Tuning a nanobody against a ubiquitin-like protein

The target is a ubiquitin-like domain-containing protein from Chloroflexota: MASIKVIIYDPTGSKKTPVELPGDVPMRRLIPALVSKMGLPTNQGANPITYRLDHRSSGKRLSDDESLADAGVQEDDILSLFPEVTAG

The starting nanobody, numbered sequentially rather than by an antibody scheme, is: DVQLVESGGGLVQAGGSLRVSCAASGRTSDIRAMGWFRQAPGKEREFVAAIRWSSGSTYYADSVKGRFTISRDSAKNTVYLQMNSLKPEDTAVYYCAAAILVVEGVLSEAKSYDYWGQGTQVTVSS

Predicted structure:
């Protein structure tokens, strides 16, 4: 139940947002909540946009089943948020 | 999921005090912040107070600063709102809310909260 404070880089890399996140929630639950609360689009027209987080210091893309704790994310780590538009 | 149940609402005279409580159950380990909102008849829901679960940092609407205090009991997964110096304008349904993540600077916005209680009525008579 430990919280992890991280810095989220938006898709452009220009906005850096501190966020307090639960360490034991899988990415499939955490990423949609994060996207919603940051006001990021979830569609480009009829095409859905999904997002992924990359853990900057490890160079890993976090998988849907991983939590931040599973991935070894530490306080003040940078996570980069990337959109993936699904071609219809 | 998280369930939130408010209690402690009631009728109180202006100048009086009342304490409302919100007990969380279910996946309470996911909670990172809890807050109170209120809605008077014919008005939009407005932010009252919030507390970050880990740090205990508190945030208040200007209209209640100095009169209301939010606190938590981590062992009971319960948040409290102590309301002092109550005014008729404080009359509203008070809603408890919980967030599973905290984006800095947005705890006063209802969209930051993932779970909501059913509300408890507070009525302040003059």
């Amino acid at each position: 139940m430990a919280s992890i404070k991280v810095i989220i880089y938006d898709p452009t890399g220009s906005k850096k947002t501190p966020v307090e996140l639960p360490g034991d929630v899988p990415m499939r639950r955490l990423i949609p909540a994060l996207v919603s609360k940051m006001g990021l689009p979830t569609n480009q027209g009829a095409n859905p946009i999904t997002y992924r987080l990359d853990h900057r210091s490890s160079g890993k893309r976090l998988s849907d089943d991983e939590s931040l704790a599973d991935a070894g994310v530490q306080e003040d780590d940078i996570l980069s948020l990337f959109p993936e538009v699904t071609a219809g | 999921d998280v369930q939130l149940v408010e209690s402690g609402g009631g009728l109180v005279q202006a100048g009086g005090s009342l304490r409302v409580s919100c007990a969380a159950s279910g996946r309470t380990s996911d909670i990172r912040a809890m807050g109170w909102f209120r809605q008077a008849p014919g008005k939009e829901r407005e932010f009252v107070a919030a507390i970050r679960w880990s740090s205990g940092s508190t945030y208040y609407a200007d209209s209640v600063k100095g009169r209301f205090t939010i606190s938590r009991d981590s062992a009971k997964n319960t948040v409290y709102l102590q309301m002092n110096s109550l005014k008729p304008e404080d009359t509203a349904v008070y809603y408890c809310a919980a967030a599973i993540l905290v984006v800095e600077g947005v705890l006063s916005e209802a969209k930051s909260y993932d779970y909501w209680g059913q509300g408890t009525q507070v009525t302040v008579s003059s």

All structures and outcomes here come from computation, not from experiments.

Briefly, how does L101D/V103K affect binding? It puts charges at two hydrophobic positions in the binder's CDR3, whose contacts are unknown because the starting design has no reliable pose. The pair impairs predicted binding. The pose stays uncertain, and neither change can be blamed individually.

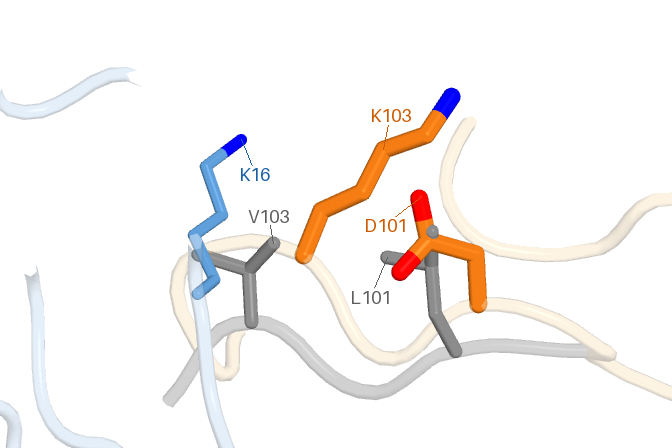
L101D/V103K near target K16, with the old binder laid onto the new pose, old side chains in gray, new ones in orange and the target in blue. Dashes in these pictures mark polar contacts in a single prediction; some don't hold up in repeat predictions, and the text doesn't count them.

Should R32Y, which trades a positive charge in CDR1 for an aromatic ring, be considered a gain-of-binding variant? No, it is predicted to lose binding. There are no trustworthy contacts to explain why.

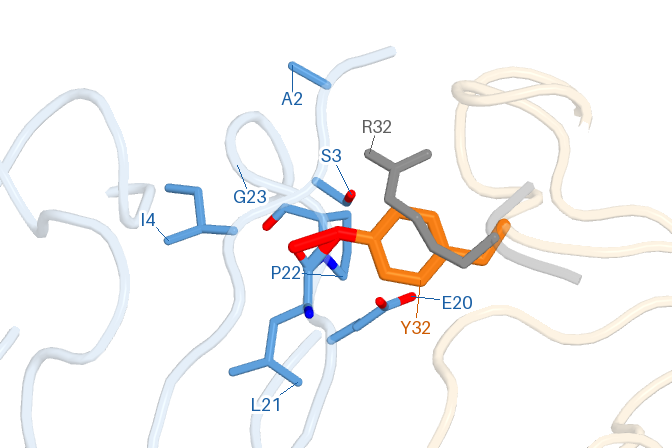
R32Y with target S3, E20 and P22.

What does L101I, a change of branching in a CDR3 side chain, do to affinity? Nothing meaningful: predicted affinity holds steady. The two similar residues may be interchangeable here, and the starting design remains the running best.

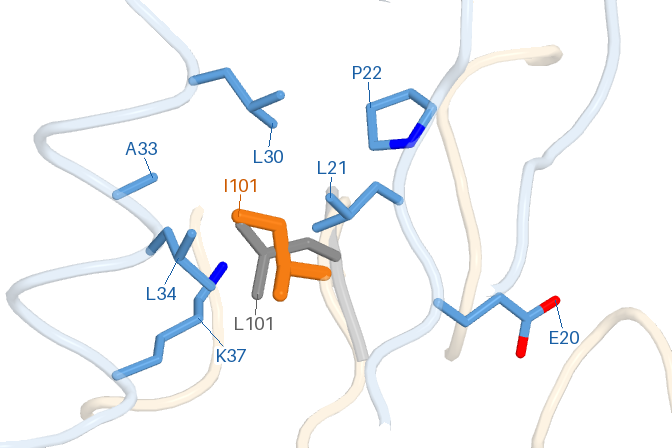
L101I with target L21, A33, L34 and K37.

Gain, loss or no change from R52I/S112D, which removes a positive charge from CDR2 and adds a negative one to CDR3? A predicted loss. The pose is unresolved, and either change could be responsible.

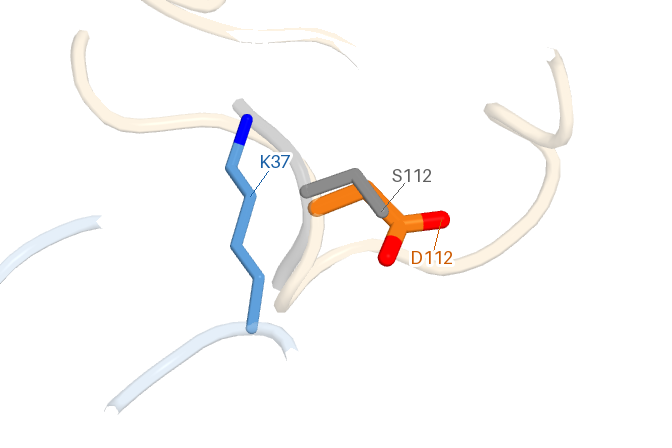
S112D beside target K37.

Does trimming a CDR3 side chain with V103A cost anything? Yes, modelled binding weakens. Valine's extra hydrophobic surface may be useful, though without a dependable pose that is a guess.

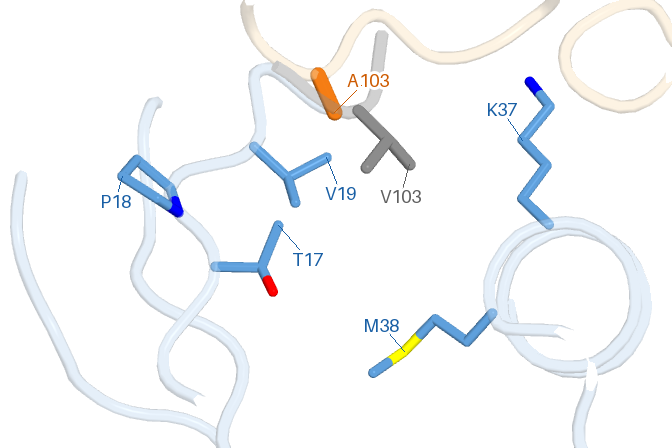
V103A with target T17, P18 and V19.

How does predicted affinity respond to D114F, which replaces a CDR3 acid with a hydrophobic ring? It falls. The binder still cannot be placed reliably, so either the lost charge or the added bulk could matter.

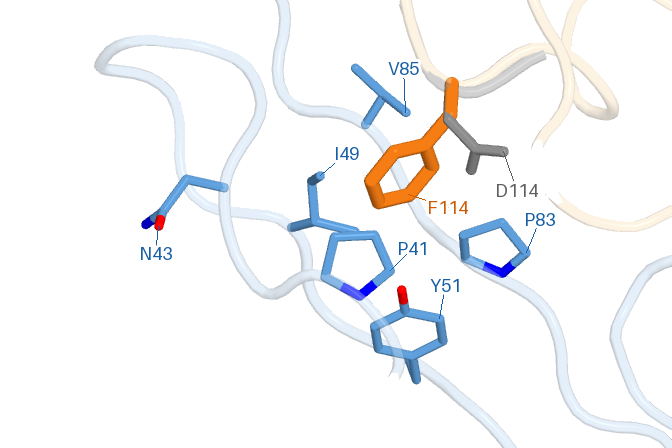
D114F with target P41, Y51 and P83, the old binder laid onto the new pose.

In brief, what about L101Y and binding? This larger, aromatic CDR3 residue impairs it in the prediction. Since isoleucine is tolerated, the position may prefer an aliphatic side chain, but the pose is too uncertain to confirm that.

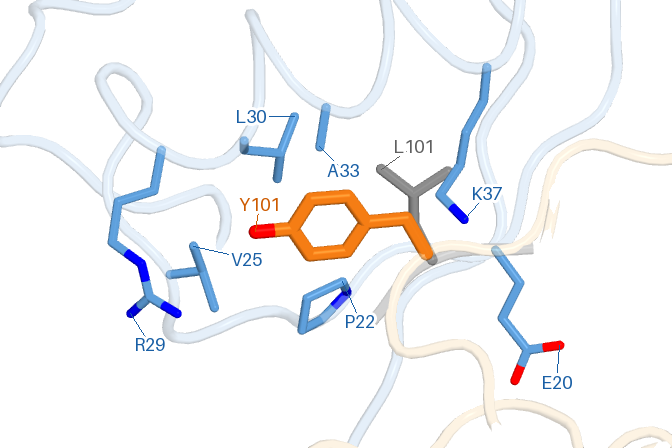
L101Y with target P22, V25, L30 and A33.

Does V102R, which puts a long, charged side chain in CDR3, count as a gain-of-binding variant? No, it loses predicted binding. No clear pose emerges to suggest a cause.

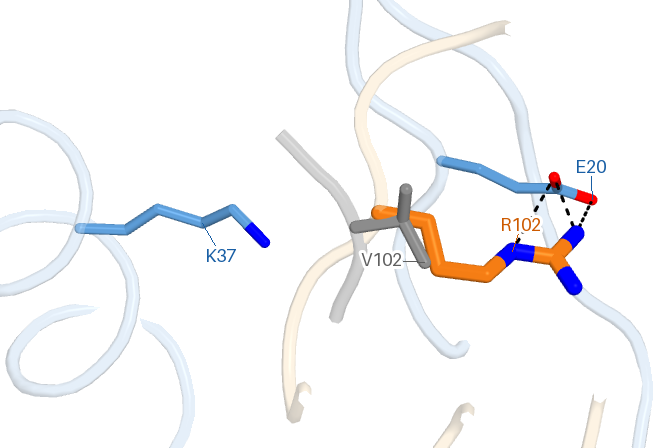
V102R with target E20 and K37.

What does K111R do to affinity? It keeps the positive charge of a CDR3 lysine whose contacts are unknown. The change raises predicted affinity and becomes the running best. The binder now has a credible pose, with R111 hydrogen bonding to the backbone of K37 in the target's helix. Arginine's longer reach and additional hydrogen bond donors probably help it meet that backbone.

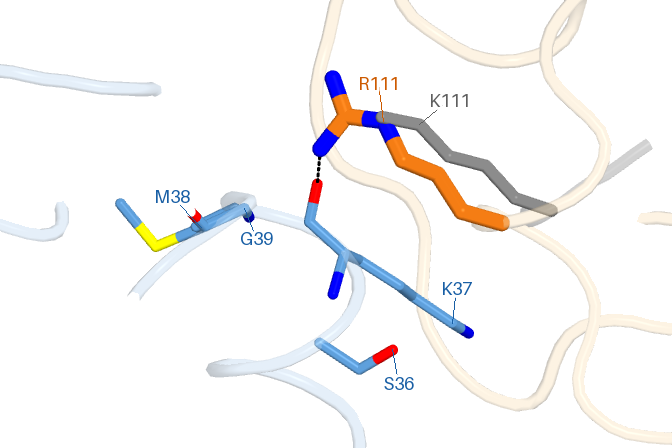
K111R with target S36, K37 and M38.

Gain, loss or no change from D114E, which lengthens the CDR3 acid that forms a salt bridge with target K37? A predicted loss, and the pose becomes uncertain again. The charge is unchanged, so aspartate's shorter reach may be what suits this site. A need for a short acid would also explain D114F.

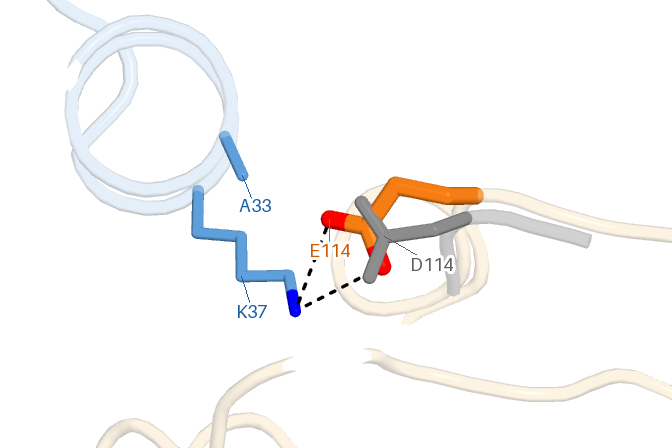
D114E with target A33 and K37.

Is there a cost to Y115I, which replaces a CDR3 tyrosine that only grazes target R29? No cost: computed binding holds, though the change is not carried forward. I115 makes no consistent contact. Binder D30 loses its salt bridge to target R29 but also escapes the like charge of target D24, and binder R32 loses a hydrogen bond to target S3. These shifts may be minor or may offset one another.

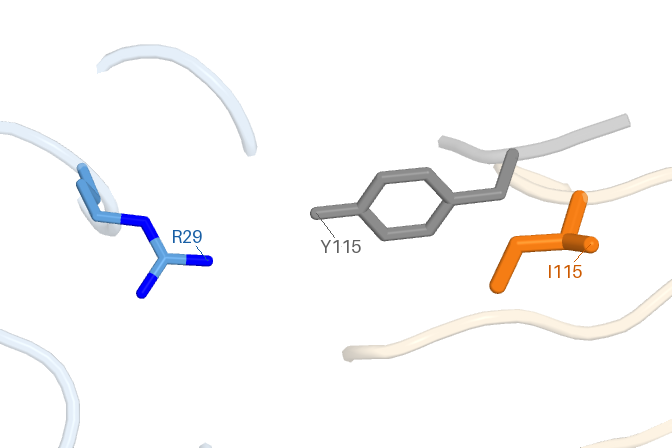
Y115I beside target R29.

How does predicted affinity move with R32V, which removes the CDR1 arginine that hydrogen bonds to target S3 and rests against P22? It rises sharply, giving a new running best. V32 packs against both residues. Elsewhere, binder R27 meets target R29, binder E104 meets target T17, and binder S54 switches its hydrogen bond from target E20 to S3. Binder D30 also moves clear of target D24. Given the loss with tyrosine, a compact side chain probably lets the loop settle better against this surface.

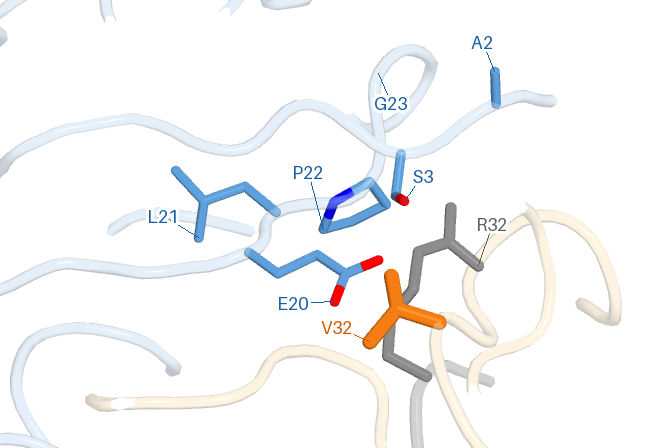
R32V with target S3, E20 and P22.

Briefly, what does V106L/S112L mean for binding? In CDR3, V106 has no lasting target contact, while S112 hydrogen bonds through its backbone to target K37. The pair improves predicted binding and joins the running best. L106 brushes K37, L112 keeps the backbone bond, and binder R111's bond to the K37 backbone reappears.

Meanwhile, binder S54, L101 and E104 lose their respective bond to target S3, backbone bond to K37 and contact with T17, and binder R52 approaches the like charge of target K5. These mixed contacts do not clearly explain the gain, and neither leucine can take sole credit.

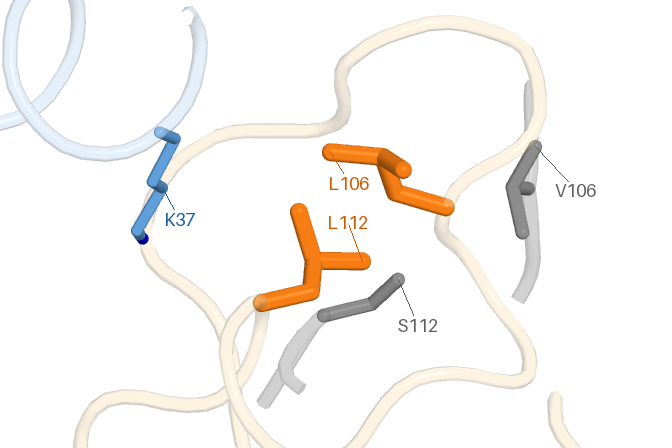
V106L/S112L with target K37.

Should S29N/L101V be considered a gain-of-binding variant? CDR1's S29 lightly touches target M1, while CDR3's L101 sits against target L21, A33, L34 and K37. No, predicted binding is neutral, and the pair is not kept. N29 packs more closely on M1 and V101 retains all four partners, while binder V32 and V103 pick up target L21 and V19, respectively. A smaller aliphatic residue seems able to cover this patch between strand and helix, although the two changes could mask each other.

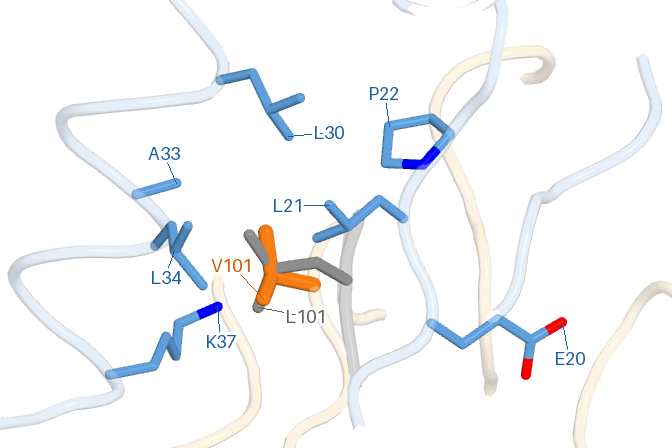
L101V with target L21, A33, L34 and K37.

What does V102H do to affinity, at a CDR3 position whose backbone hydrogen bonds to the backbone of target E20? It lowers predicted affinity greatly. The backbone bond survives, binder S54 gains a bond to E20 and binder V103 meets target V19, while binder V32 loses contact with target S3. That hardly accounts for so large a drop. Valine favors the extended shape needed to pair with a strand, which may be why both histidine and arginine fare worse.

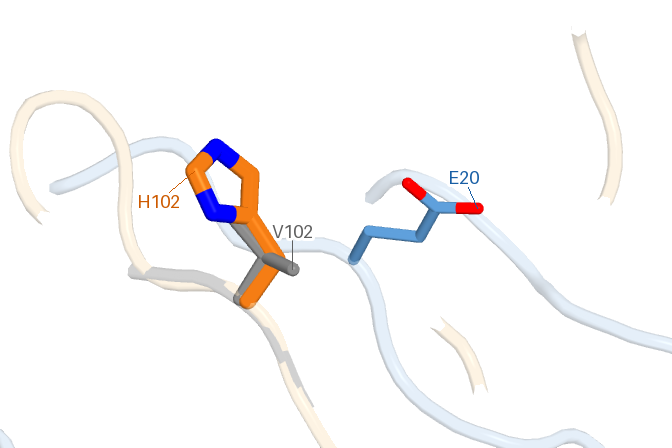
V102H beside target E20.

Does L101M cost anything, given that the binder's leucine nestles against target L21, A33, L34 and K37? No, modelled binding holds, and the running best keeps its leucine. Methionine reaches the same four residues, and binder V103 adds contact with target V19. This largely hydrophobic patch appears to accept several nonaromatic, nonpolar shapes.

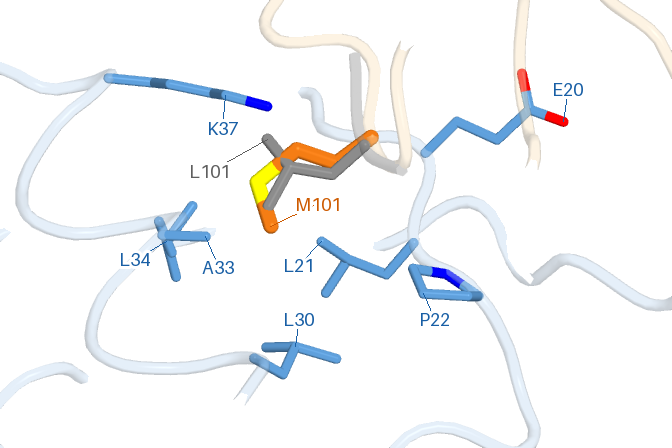
L101M with target L21, A33, L34 and K37.

What happens to predicted affinity with V32R/L101M? Binder V32 lies against target S3, E20 and P22, and binder L101 covers the patch between strand and helix. It falls. R32 hydrogen bonds to S3 and forms a salt bridge with E20 but leaves P22, while M101 trades target A33 for P22. Binder D30 loses both its packing on target V25 and its salt bridge to R29. Since L101M alone is neutral, arginine is the likelier cause, despite its new polar bonds.

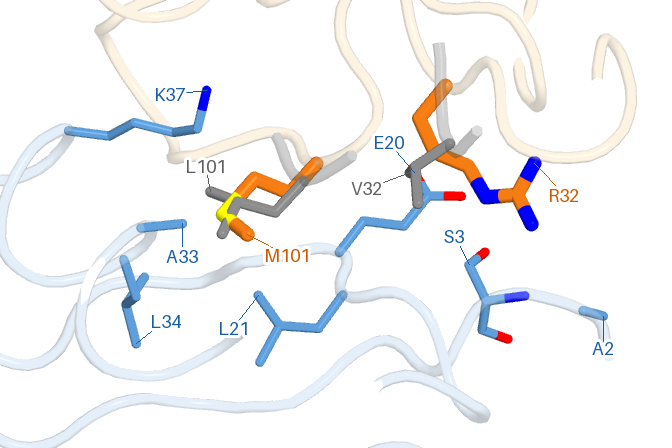
V32R/L101M with target S3, E20, L21, L34 and K37.

In short, how does V32R alone affect binding, replacing the valine that touches target S3, E20 and P22? It impairs predicted binding severely. R32 still lies against S3 and E20 but loses P22, and binder D30 again leaves target V25. This isolates the arginine as harmful, probably because its bulk disturbs the fit of CDR1.

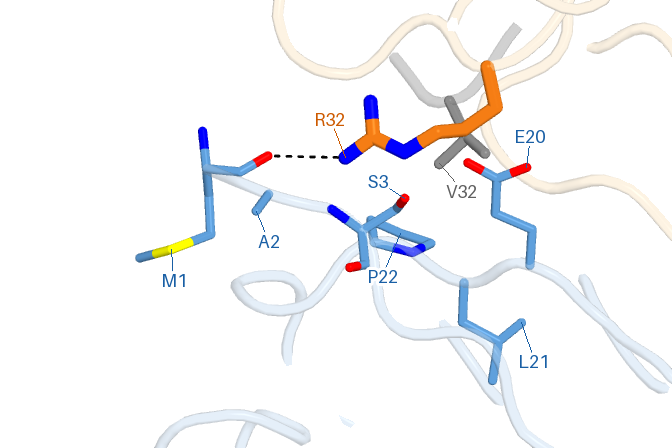
V32R with target S3, E20 and P22.

The best design overall carries R32V/V106L/K111R/S112L, has a confidently modelled interface and is predicted to bind far better than the start: DVQLVESGGGLVQAGGSLRVSCAASGRTSDIVAMGWFRQAPGKEREFVAAIRWSSGSTYYADSVKGRFTISRDSAKNTVYLQMNSLKPEDTAVYYCAAAILVVEGLLSEARLYDYWGQGTQVTVSS

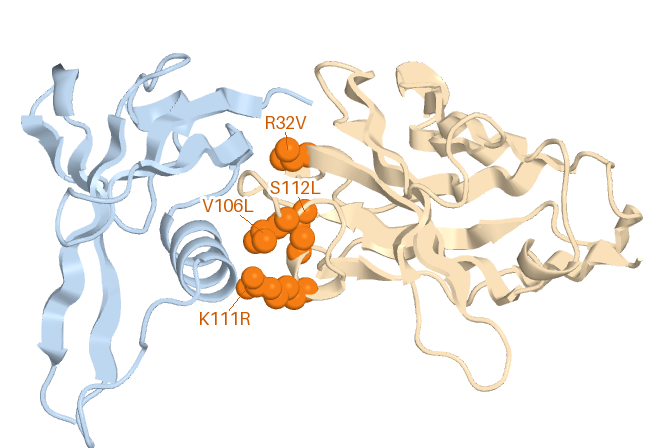
The final complex, with the target in pale blue, the binder in pale orange and the side chains that differ from the start as orange spheres.

The predictions favor a binder whose CDR3 engages both a strand and the neighboring helix of this target. Along the strand, binder V102 and E104 pair backbone to backbone with target E20 and P18, and valine is preferred among the residues tried at 102 and 103. At the helix, binder I100 rests on target A33, while position 101 suits a nonaromatic hydrophobic residue against target L21, A33, L34 and K37. That lysine is a hub, served by arginine at binder position 111, the backbone of 112 and aspartate at 114. Leucines at 106 and 112 help when introduced together.

Outside CDR3, the predictions favor a compact valine at binder position 32 against target S3, E20 and P22, alongside salt bridges from binder D30 to target R29 and binder R52 to target E20. They disfavor bulky residues at 32, tyrosine at 101, histidine or arginine at 102, alanine at 103, and phenylalanine or even glutamate at 114.